An arginine on a loop of the target, translation initiation factor IF-3 from Candidatus Spechtbacteria, reaches into a cluster of acidic side chains on a 70-residue, three-helix minibinder. All structures here are predicted, and each outcome comes from scoring those modelled interfaces, with nothing measured.

Target sequence: MSRIRHRKKPQEISVRRPPANHQIRVKEIRLIDENGVNKGIVATESAIRQAIDVGMDLVAIAPSATPPVARIVDLGKYMYELEKKERDTKKKQKDNNVVKGIRISMRMSSHDLEIQAQKLDGFLQKGNKVRVELMMRGREKALRDLADERIKTFLSLIQEPHKIEQEPQRQPRGLFLVISKT

Starting binder: SGVWMIFIDFMDAIRVNDTLDAMNTFDKFEEAFDRELEEAEKAGDEEAYEILEELYAYADKQYDAYMASQ

Modelled complex:
């Protein structure tokens, strides 16, 4: 009598599931501890032991960074919260309740602006609200009048009936505004 | 909560494809980054300054790639 049923398929790892504990194959990582404190670059094995000492796991939140960035967190609770957030987000997208993003810049060509306006038209047709970000770099950040003219030009390219839900506001990378269908 | 915790929140928002949360957390990340970078500069802490600049470069690259995919 077989004591255990054999599973033929490898365990499928979600594309969103980060490497944890001994799945982290590098010798050193940047550690963010359970209190959110950057502990610097530490040996991966030492970080795993620190996680075990507090009853948690070491999780690579930025595995492509150099060195990878890892956090001490309860993996089960973390995955549960991520899965819940993902389910809520998919429900919003199915119901068209999610806000979409569009990025434009001070120096973007008129052709590229038209492409972004067409994307925005598509989002409005689906009933989405759209956050438009105007990226401003260096000394461009001081040119509010030109930024306002850029936004005005972009808005003129939108073909769907629309209204400004939130007027242009400052953010670190430039300005943003929120648009919805009339 | 410091720049590192906000960075984690930002990465989580991308992971679940929550575009509004990704935008909002990146804004908060930039505010915390500016504040902590200024603090590192005033303290003469070159190592902290360089670490923050590397973090920003990484986060900005992740944000640009994410927004381009939308």
């Amino acid at each position: 009598m077989s004591r255990i049923r054999h599973r033929k398929k490898p365990q499928e790892i979600s594309v969103r599931r980060p490497p944890a504990n001994h799945q982290i194959r590098v010798k050193e990582i940047r550690l963010i501890d359970e209190n959110g404190v950057n502990k610097g670059i530490v040996a991966t094995e030492s970080a795993i032991r620190q996680a075990i000492d507090v009853g948690m796991d070491l999780v690579a939140i930025a595995p492509s960074a150099t060195p990878p960035v890892a956090r001490i967190v309860d993996l089960g609770k973390y995955m549960y919260e991520l899965e819940k957030k993902e389910r809520d987000t998919k429900k919003k997208q199915k119901d068209n309740n999610v806000v979409k993003g569009i990025r434009i810049s001070m120096r973007m060509s008129s052709h590229d602006l038209e492409i972004q306006a067409q994307k925005l038209d598509g989002f409005l047709q689906k009933g989405n609200k759209v956050r438009v970000e105007l990226m401003m770099r260096g000394r461009e950040k001081a040119l509010r009048d030109l930024a306002d003219e850029r936004i005005k030009t972009f808005l003129s390219l939108i073909q769907e009936p629309h209204k400004i839900e939130q007027e242009p506001q400052r953010q670190p990378r430039g300005l943003f505004l929120v648009i919805s269908k009339t | 909560s410091g720049v590192w915790m906000i960075f984690i929140d930002f990465m989580d928002a991308i992971r679940v494809n929550d575009t509004l949360d990704a935008m909002n957390t990146f804004d908060k990340f930039e505010e915390a980054f500016d504040r902590e970078l200024e603090e590192a500069e005033k303290a003469g802490d070159e190592e902290a300054y360089e670490i923050l600049e590397e973090l920003y470069a990484y986060a900005d690259k992740q944000y640009d790639a994410y927004m381009a995919s939308q």

That arginine is target Arg173, which, along with target Arg103 and Arg131, faces binder helices 2 and 3. Helix 1 lies against a more hydrophobic surface that includes target Ile32, Ile61 and Leu82. Every swap is made in the binder, and each variant is compared with the running best, initially the starting design.

## Variant 1

Q: What do p.Phe7Trp in helix 1 and p.Asp64Thr in helix 3 do?

A: Predicted affinity is lower. The larger ring adds contact with target Val69, but binder Trp4 loses its own contact there. Neutral threonine gives up the aspartate's salt bridges to target Arg103 and Arg173. Either swap could be responsible.

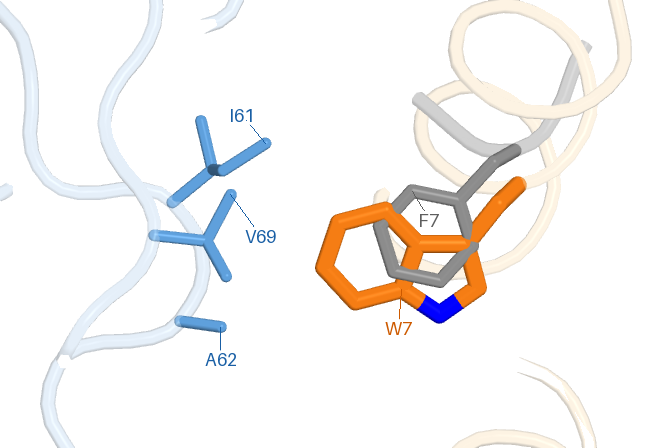
p.Phe7Trp beside target Ile61, Ala62 and Val69, with the old side chain gray, the new one orange and target residues blue. The close-ups each come from a single predicted structure, whose polar contacts are dashed; the text follows the consensus of the predictions, so the two can differ.

## Variant 2

Q: How does p.Phe7Tyr fare alone?

A: It is predicted to bind far more weakly. Phenylalanine rests against target Ile61 and Ala62, whereas tyrosine only grazes them. The added hydroxyl probably suits this nonpolar patch poorly, since burying a polar group without a partner is costly.

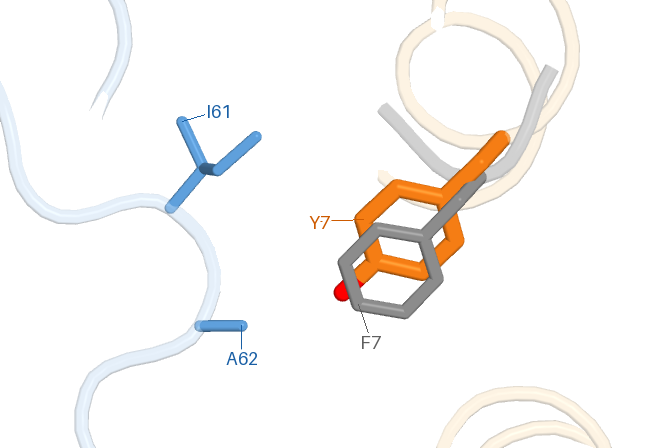
p.Phe7Tyr beside target Ile61 and Ala62.

## Variant 3

Q: What follows from p.Arg15Met in helix 1, p.Asp18Pro in the adjoining loop and p.Ile51Leu in helix 3?

A: The calculation disfavors them. Methionine meets target Val15 but loses arginine's hydrogen bond to the backbone of target Ile61. Proline, like the aspartate it replaces, makes little contact, and leucine stays against target Arg30. The lost positive charge or a stiffer loop may contribute.

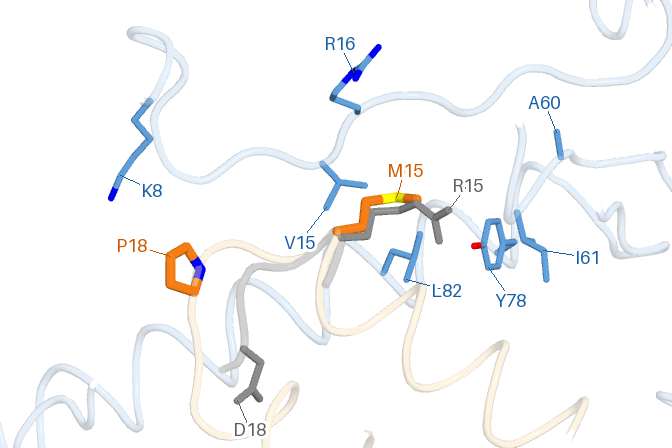
p.Arg15Met and p.Asp18Pro with target Val15, Ile61 and Tyr78.

## Variant 4

Q: Do p.Asp12Thr in helix 1 and p.Glu30Phe in helix 2 help or hurt?

A: They are expected to hurt. Threonine drops the hydrogen bond to target Tyr78, and phenylalanine keeps neither glutamate's contact with target Pro172 nor its salt bridge to target Arg173. Both losses plausibly matter.

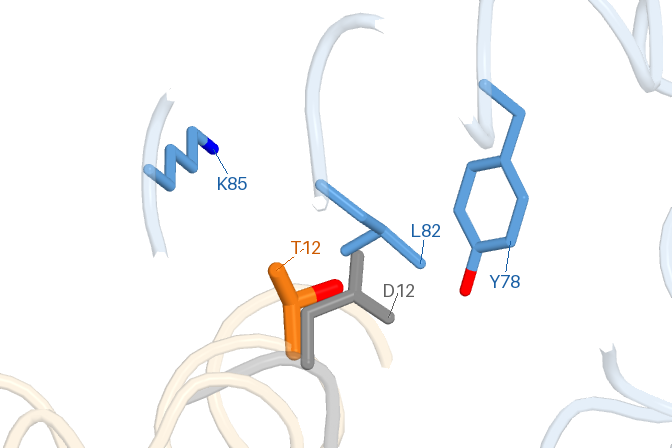
p.Asp12Thr near target Tyr78, Leu82 and Lys85.

## Variant 5

Q: What happens with p.Asp60His and p.Met67Ser, both in helix 3?

A: This is expected to be a weaker binder. Histidine forfeits the salt bridge to target Arg173. Serine gains a backbone hydrogen bond with target Lys119, but seems too short to cover target Gly101 and Arg103 as methionine does.

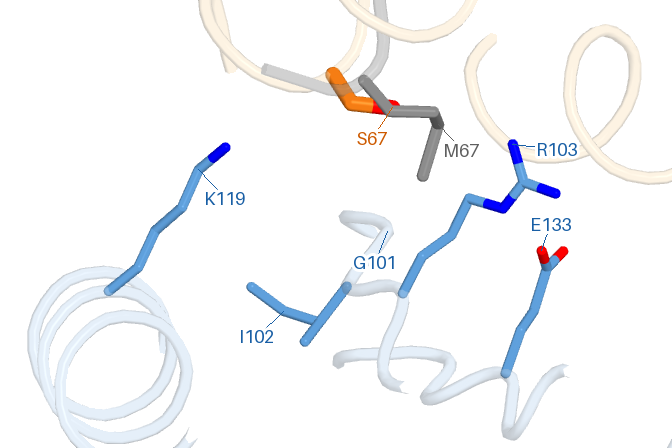
p.Met67Ser near target Gly101, Arg103 and Lys119.

## Variant 6

Q: How does p.Trp4Tyr in helix 1 combine with p.Tyr58Leu and p.Met67Phe in helix 3?

A: Predicted affinity falls. The new tyrosine hydrogen-bonds to target Asn38 but no longer reaches target Val69. Leucine keeps target Ala65 while losing target Ala62 and Ser64, and phenylalanine loses target Arg103. Reduced coverage across these sites is a likely cause.

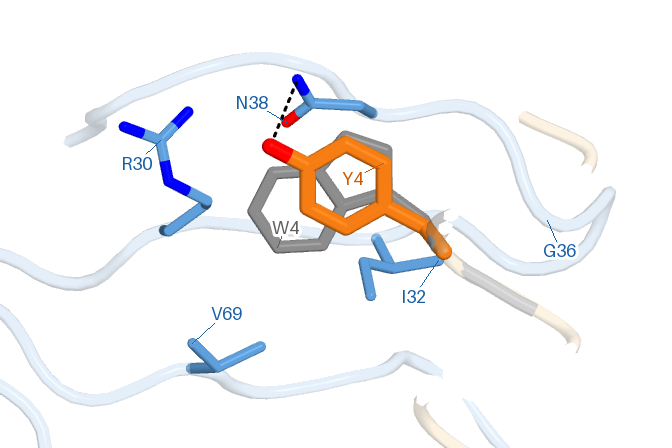
p.Trp4Tyr among target Arg30, Ile32, Asn38 and Val69.

## Variant 7

Q: What about p.Trp4Gln and p.Met5Phe in helix 1, with p.Tyr56Trp in helix 3?

A: The calculation strongly disfavors this variant. Glutamine lacks the broad indole ring and loses target Arg30 and Val69, while phenylalanine only brushes target Gly36. The new tryptophan settles against target Arg173, apparently without making up the difference.

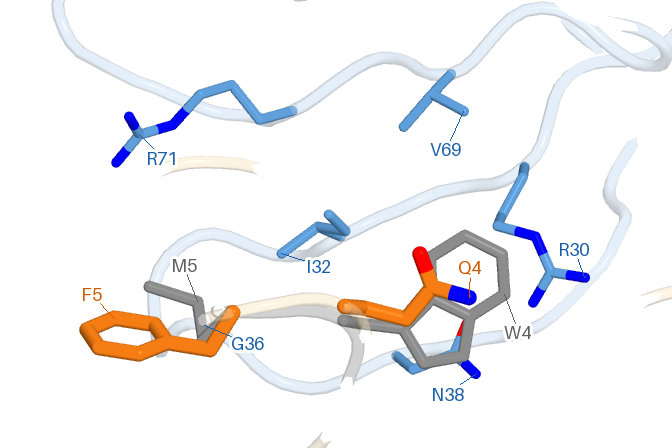
p.Trp4Gln and p.Met5Phe with target Arg30, Ile32, Gly36 and Val69.

## Variant 8

Q: What does p.Met23Phe in helix 2 do?

A: It is predicted to bind more tightly and becomes the running best. Methionine lies against target Arg131; phenylalanine keeps that contact and adds target Val99 and Gly101. A flat ring probably fits well over glycine, which has no side chain in the way. Binder Met67 and Ala68 also gain backbone hydrogen bonds with target Lys119.

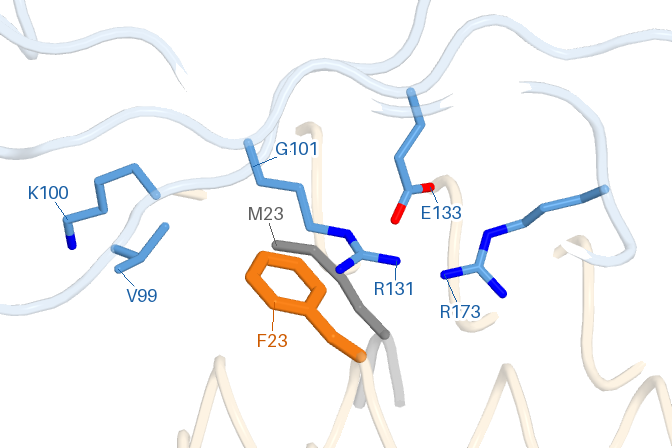
p.Met23Phe beside target Val99, Gly101 and Arg131.

## Variant 9

Q: How does p.Phe7Tyr fare alongside p.Phe26Ile in helix 2?

A: Predicted affinity is much lower. Tyrosine retains target Ala62 but loses target Ile61, while isoleucine preserves contact with target Arg173. Given its effect alone in variant 2, tyrosine is the likelier cause.

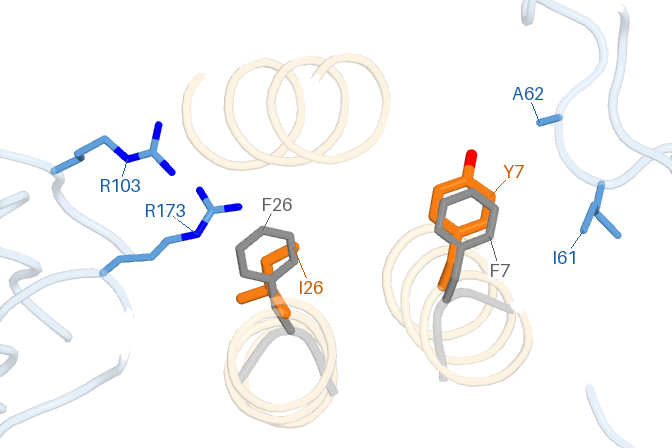
p.Phe7Tyr and p.Phe26Ile with target Ile61, Ala62 and Arg173.

## Variant 10

Q: What results from p.Asp12Ala with p.Phe23Trp?

A: A far weaker binder is expected. Alanine cannot hydrogen-bond to target Tyr78 and hardly reaches target Leu82. As in variant 4, binder Phe7 also slips off target Ile61, suggesting that the aspartate helps position helix 1. Tryptophan keeps phenylalanine's contacts and adds target Lys100, though a cost from its bulk cannot be excluded.

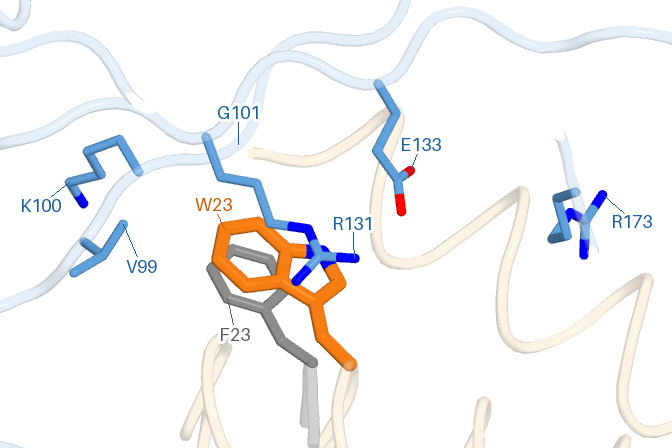
p.Phe23Trp beside target Val99, Lys100, Gly101 and Arg131.

## Variant 11

Q: What happens with p.Ala13Gly in helix 1, plus p.Asp21Leu and p.Glu30Gly in helix 2?

A: Binding is predicted to be much weaker. The binder cannot be placed reliably, so its new contacts are unknown. In the running best, the aspartate pairs with target Lys85 and the glutamate with target Arg173. Both charges are removed, and the flexible glycines may also destabilize the helices.

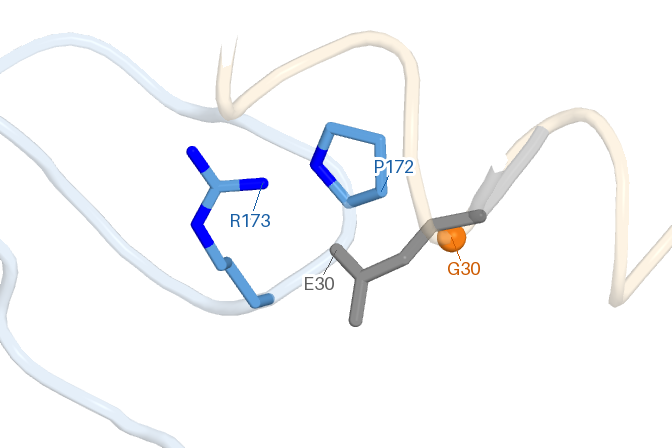
p.Glu30Gly near target Pro172 and Arg173, with the variant overlaid on the earlier design's pose.

## Variant 12

Q: Do p.Glu30Phe and p.Asp64Lys help or hurt?

A: The pair is expected to hurt. Phenylalanine still touches target Pro172 and lysine still touches target Arg103, but the salt bridges to target Arg173 and Arg103 disappear. Contact alone seems a poor substitute for opposite charge on this basic surface.

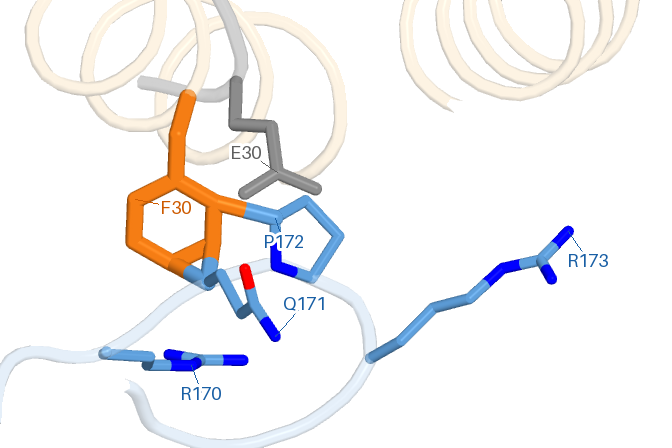
p.Glu30Phe near target Gln171, Pro172 and Arg173.

## Variant 13

Q: What do p.Val16Ile, p.Asn24Ser and p.Tyr58Phe, one in each helix, do together?

A: Predicted affinity is higher, and all three are carried forward. Isoleucine keeps target Leu82, Lys85 and Glu86, and with its extra carbon also reaches target Val15. Phenylalanine stays against target Ala62, Ser64 and Ala65 without tyrosine's hydrogen bond. Binder position 24 has no stable contact before or after. Better nonpolar packing is a plausible explanation, but no swap is tested alone.

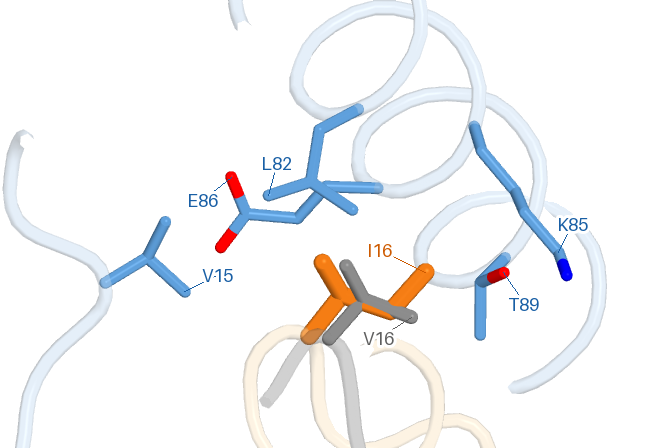
p.Val16Ile among target Val15, Leu82, Lys85 and Glu86.

## Variant 14

Q: How do p.Arg15Ile, p.Asp34Arg and p.Tyr56Arg, again one in each helix, fare?

A: The variant is predicted to bind more weakly. Isoleucine loses the hydrogen bond to the backbone of target Ile61. Target Arg173 loses its salt bridge with binder Asp34 and its hydrogen bond with binder Tyr56, and now sits close to binder Arg56, which probably repels it.

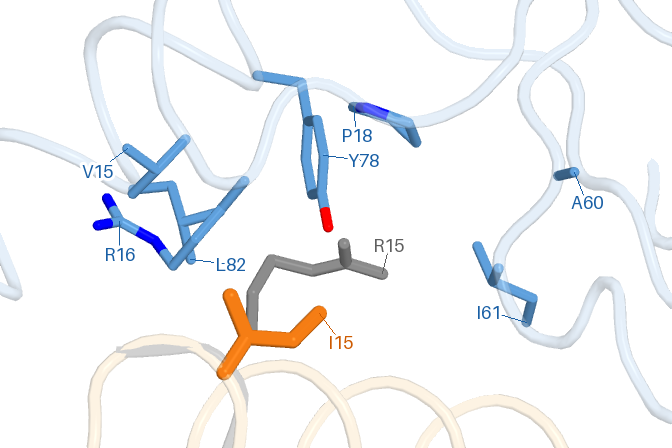
p.Arg15Ile near target Val15, Ile61 and Leu82.

## Variant 15

Q: What follows from p.Arg15Lys with p.Ile51Glu?

A: The calculation favors the pair, and both join the running best. Glutamate keeps isoleucine's contact with target Arg30, adds a salt bridge to it and hydrogen-bonds to target Asn38. Lysine makes only glancing contacts and loses the hydrogen bond to target Ile61. The contacts point toward the glutamate, although the two effects cannot be separated.

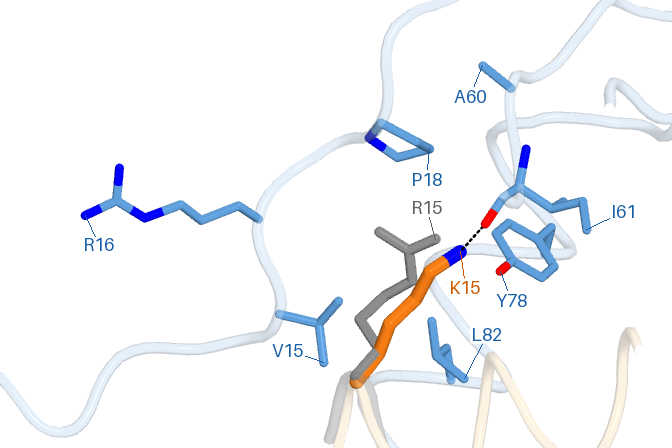
p.Arg15Lys near target Val15, Ala60, Ile61 and Tyr78.

## Variant 16

Q: What do p.Ser1Gln at the N-terminus and p.Asp18Asn in the loop after helix 1 do?

A: Predicted affinity is about the same, so the running best stays. Asparagine hydrogen-bonds to target Thr89 just as aspartate now does, suggesting that this contact needs no charge. Glutamine loses only serine's faint contact with target Gly36 and Val37.

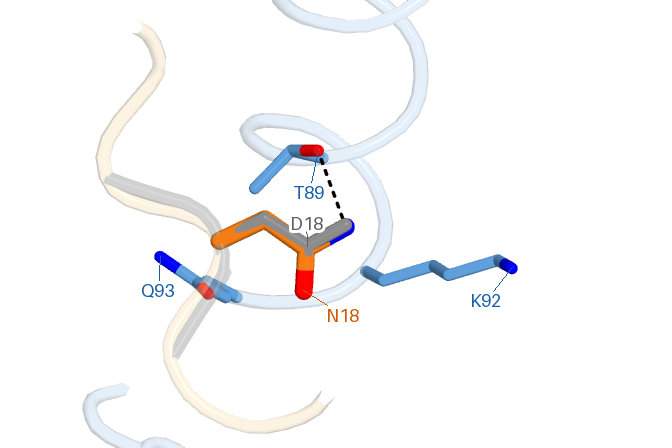
p.Asp18Asn beside target Thr89, Lys92 and Gln93.

## Variant 17

Q: How do p.Met5Asn, p.Phe7Tyr and p.Met67Asp fare together?

A: They are expected to hurt greatly. Asparagine gains a hydrogen bond to the backbone of target Gly36, but tyrosine again loses target Ile61. Aspartate gives up methionine's contacts with target Gly101 and Arg103 and forms no salt bridge in return. The tyrosine could account for much of the drop.

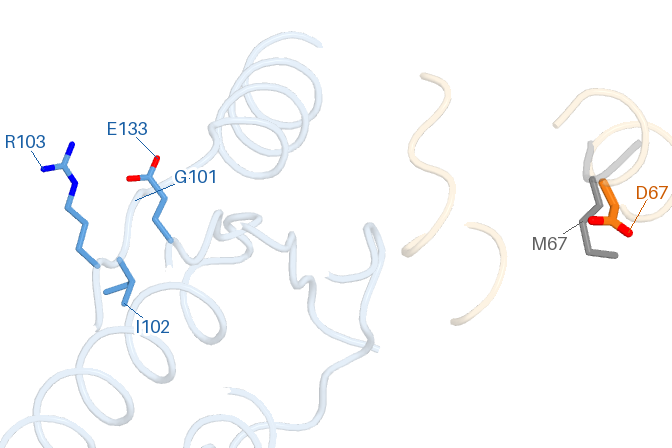
p.Met67Asp near target Gly101, Arg103 and Glu133.

## The overall best

Variant 15 is the overall best and is predicted to bind far more tightly than the starting design. It carries p.Arg15Lys, p.Val16Ile, p.Met23Phe, p.Asn24Ser, p.Ile51Glu and p.Tyr58Phe.

Final binder: SGVWMIFIDFMDAIKINDTLDAFSTFDKFEEAFDRELEEAEKAGDEEAYEELEELYAFADKQYDAYMASQ

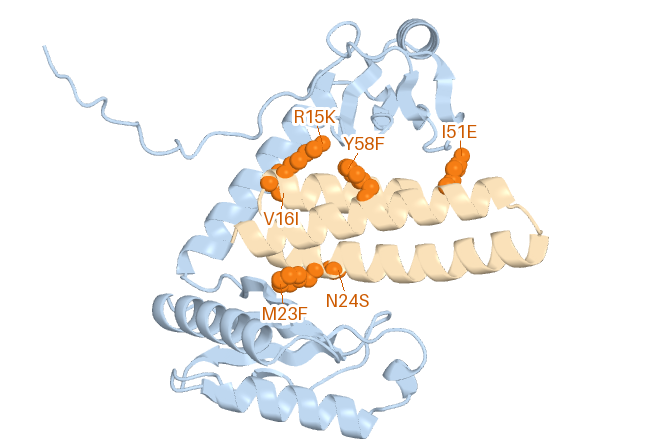
The final complex, with the target pale blue, the binder pale orange and side chains that differ from the start as orange spheres.

## What this target wants

Along helix 1, the predictions favor large hydrophobic side chains: binder Trp4 across target Arg30, Ile32 and Val69, binder Phe7 against target Ile61 and Ala62, and binder Ile16 beside target Leu82. Among them, binder Asp12 supplies a hydrogen bond to target Tyr78. On the other helices, they favor binder Phe23 and Met67 around target Gly101, and binder Phe58 over target Ala62 and Ala65. The evidence is cleanest for binder Phe7 and Phe23, the only positions changed alone.

Opposite the target's arginines, the predictions favor well-placed acids: binder Glu30 and Asp34 for target Arg173, binder Asp60 and Asp64 for target Arg103, and binder Glu51 for target Arg30. Binder Asp27 pairs with target Arg131 but is never varied.

The calculation disfavors tyrosine at binder position 7. It also disfavors combinations that shrink binder Trp4, replace binder Asp12 or Met67, put glycines in the helices, or neutralize or reverse the charges facing target Arg103 and Arg173.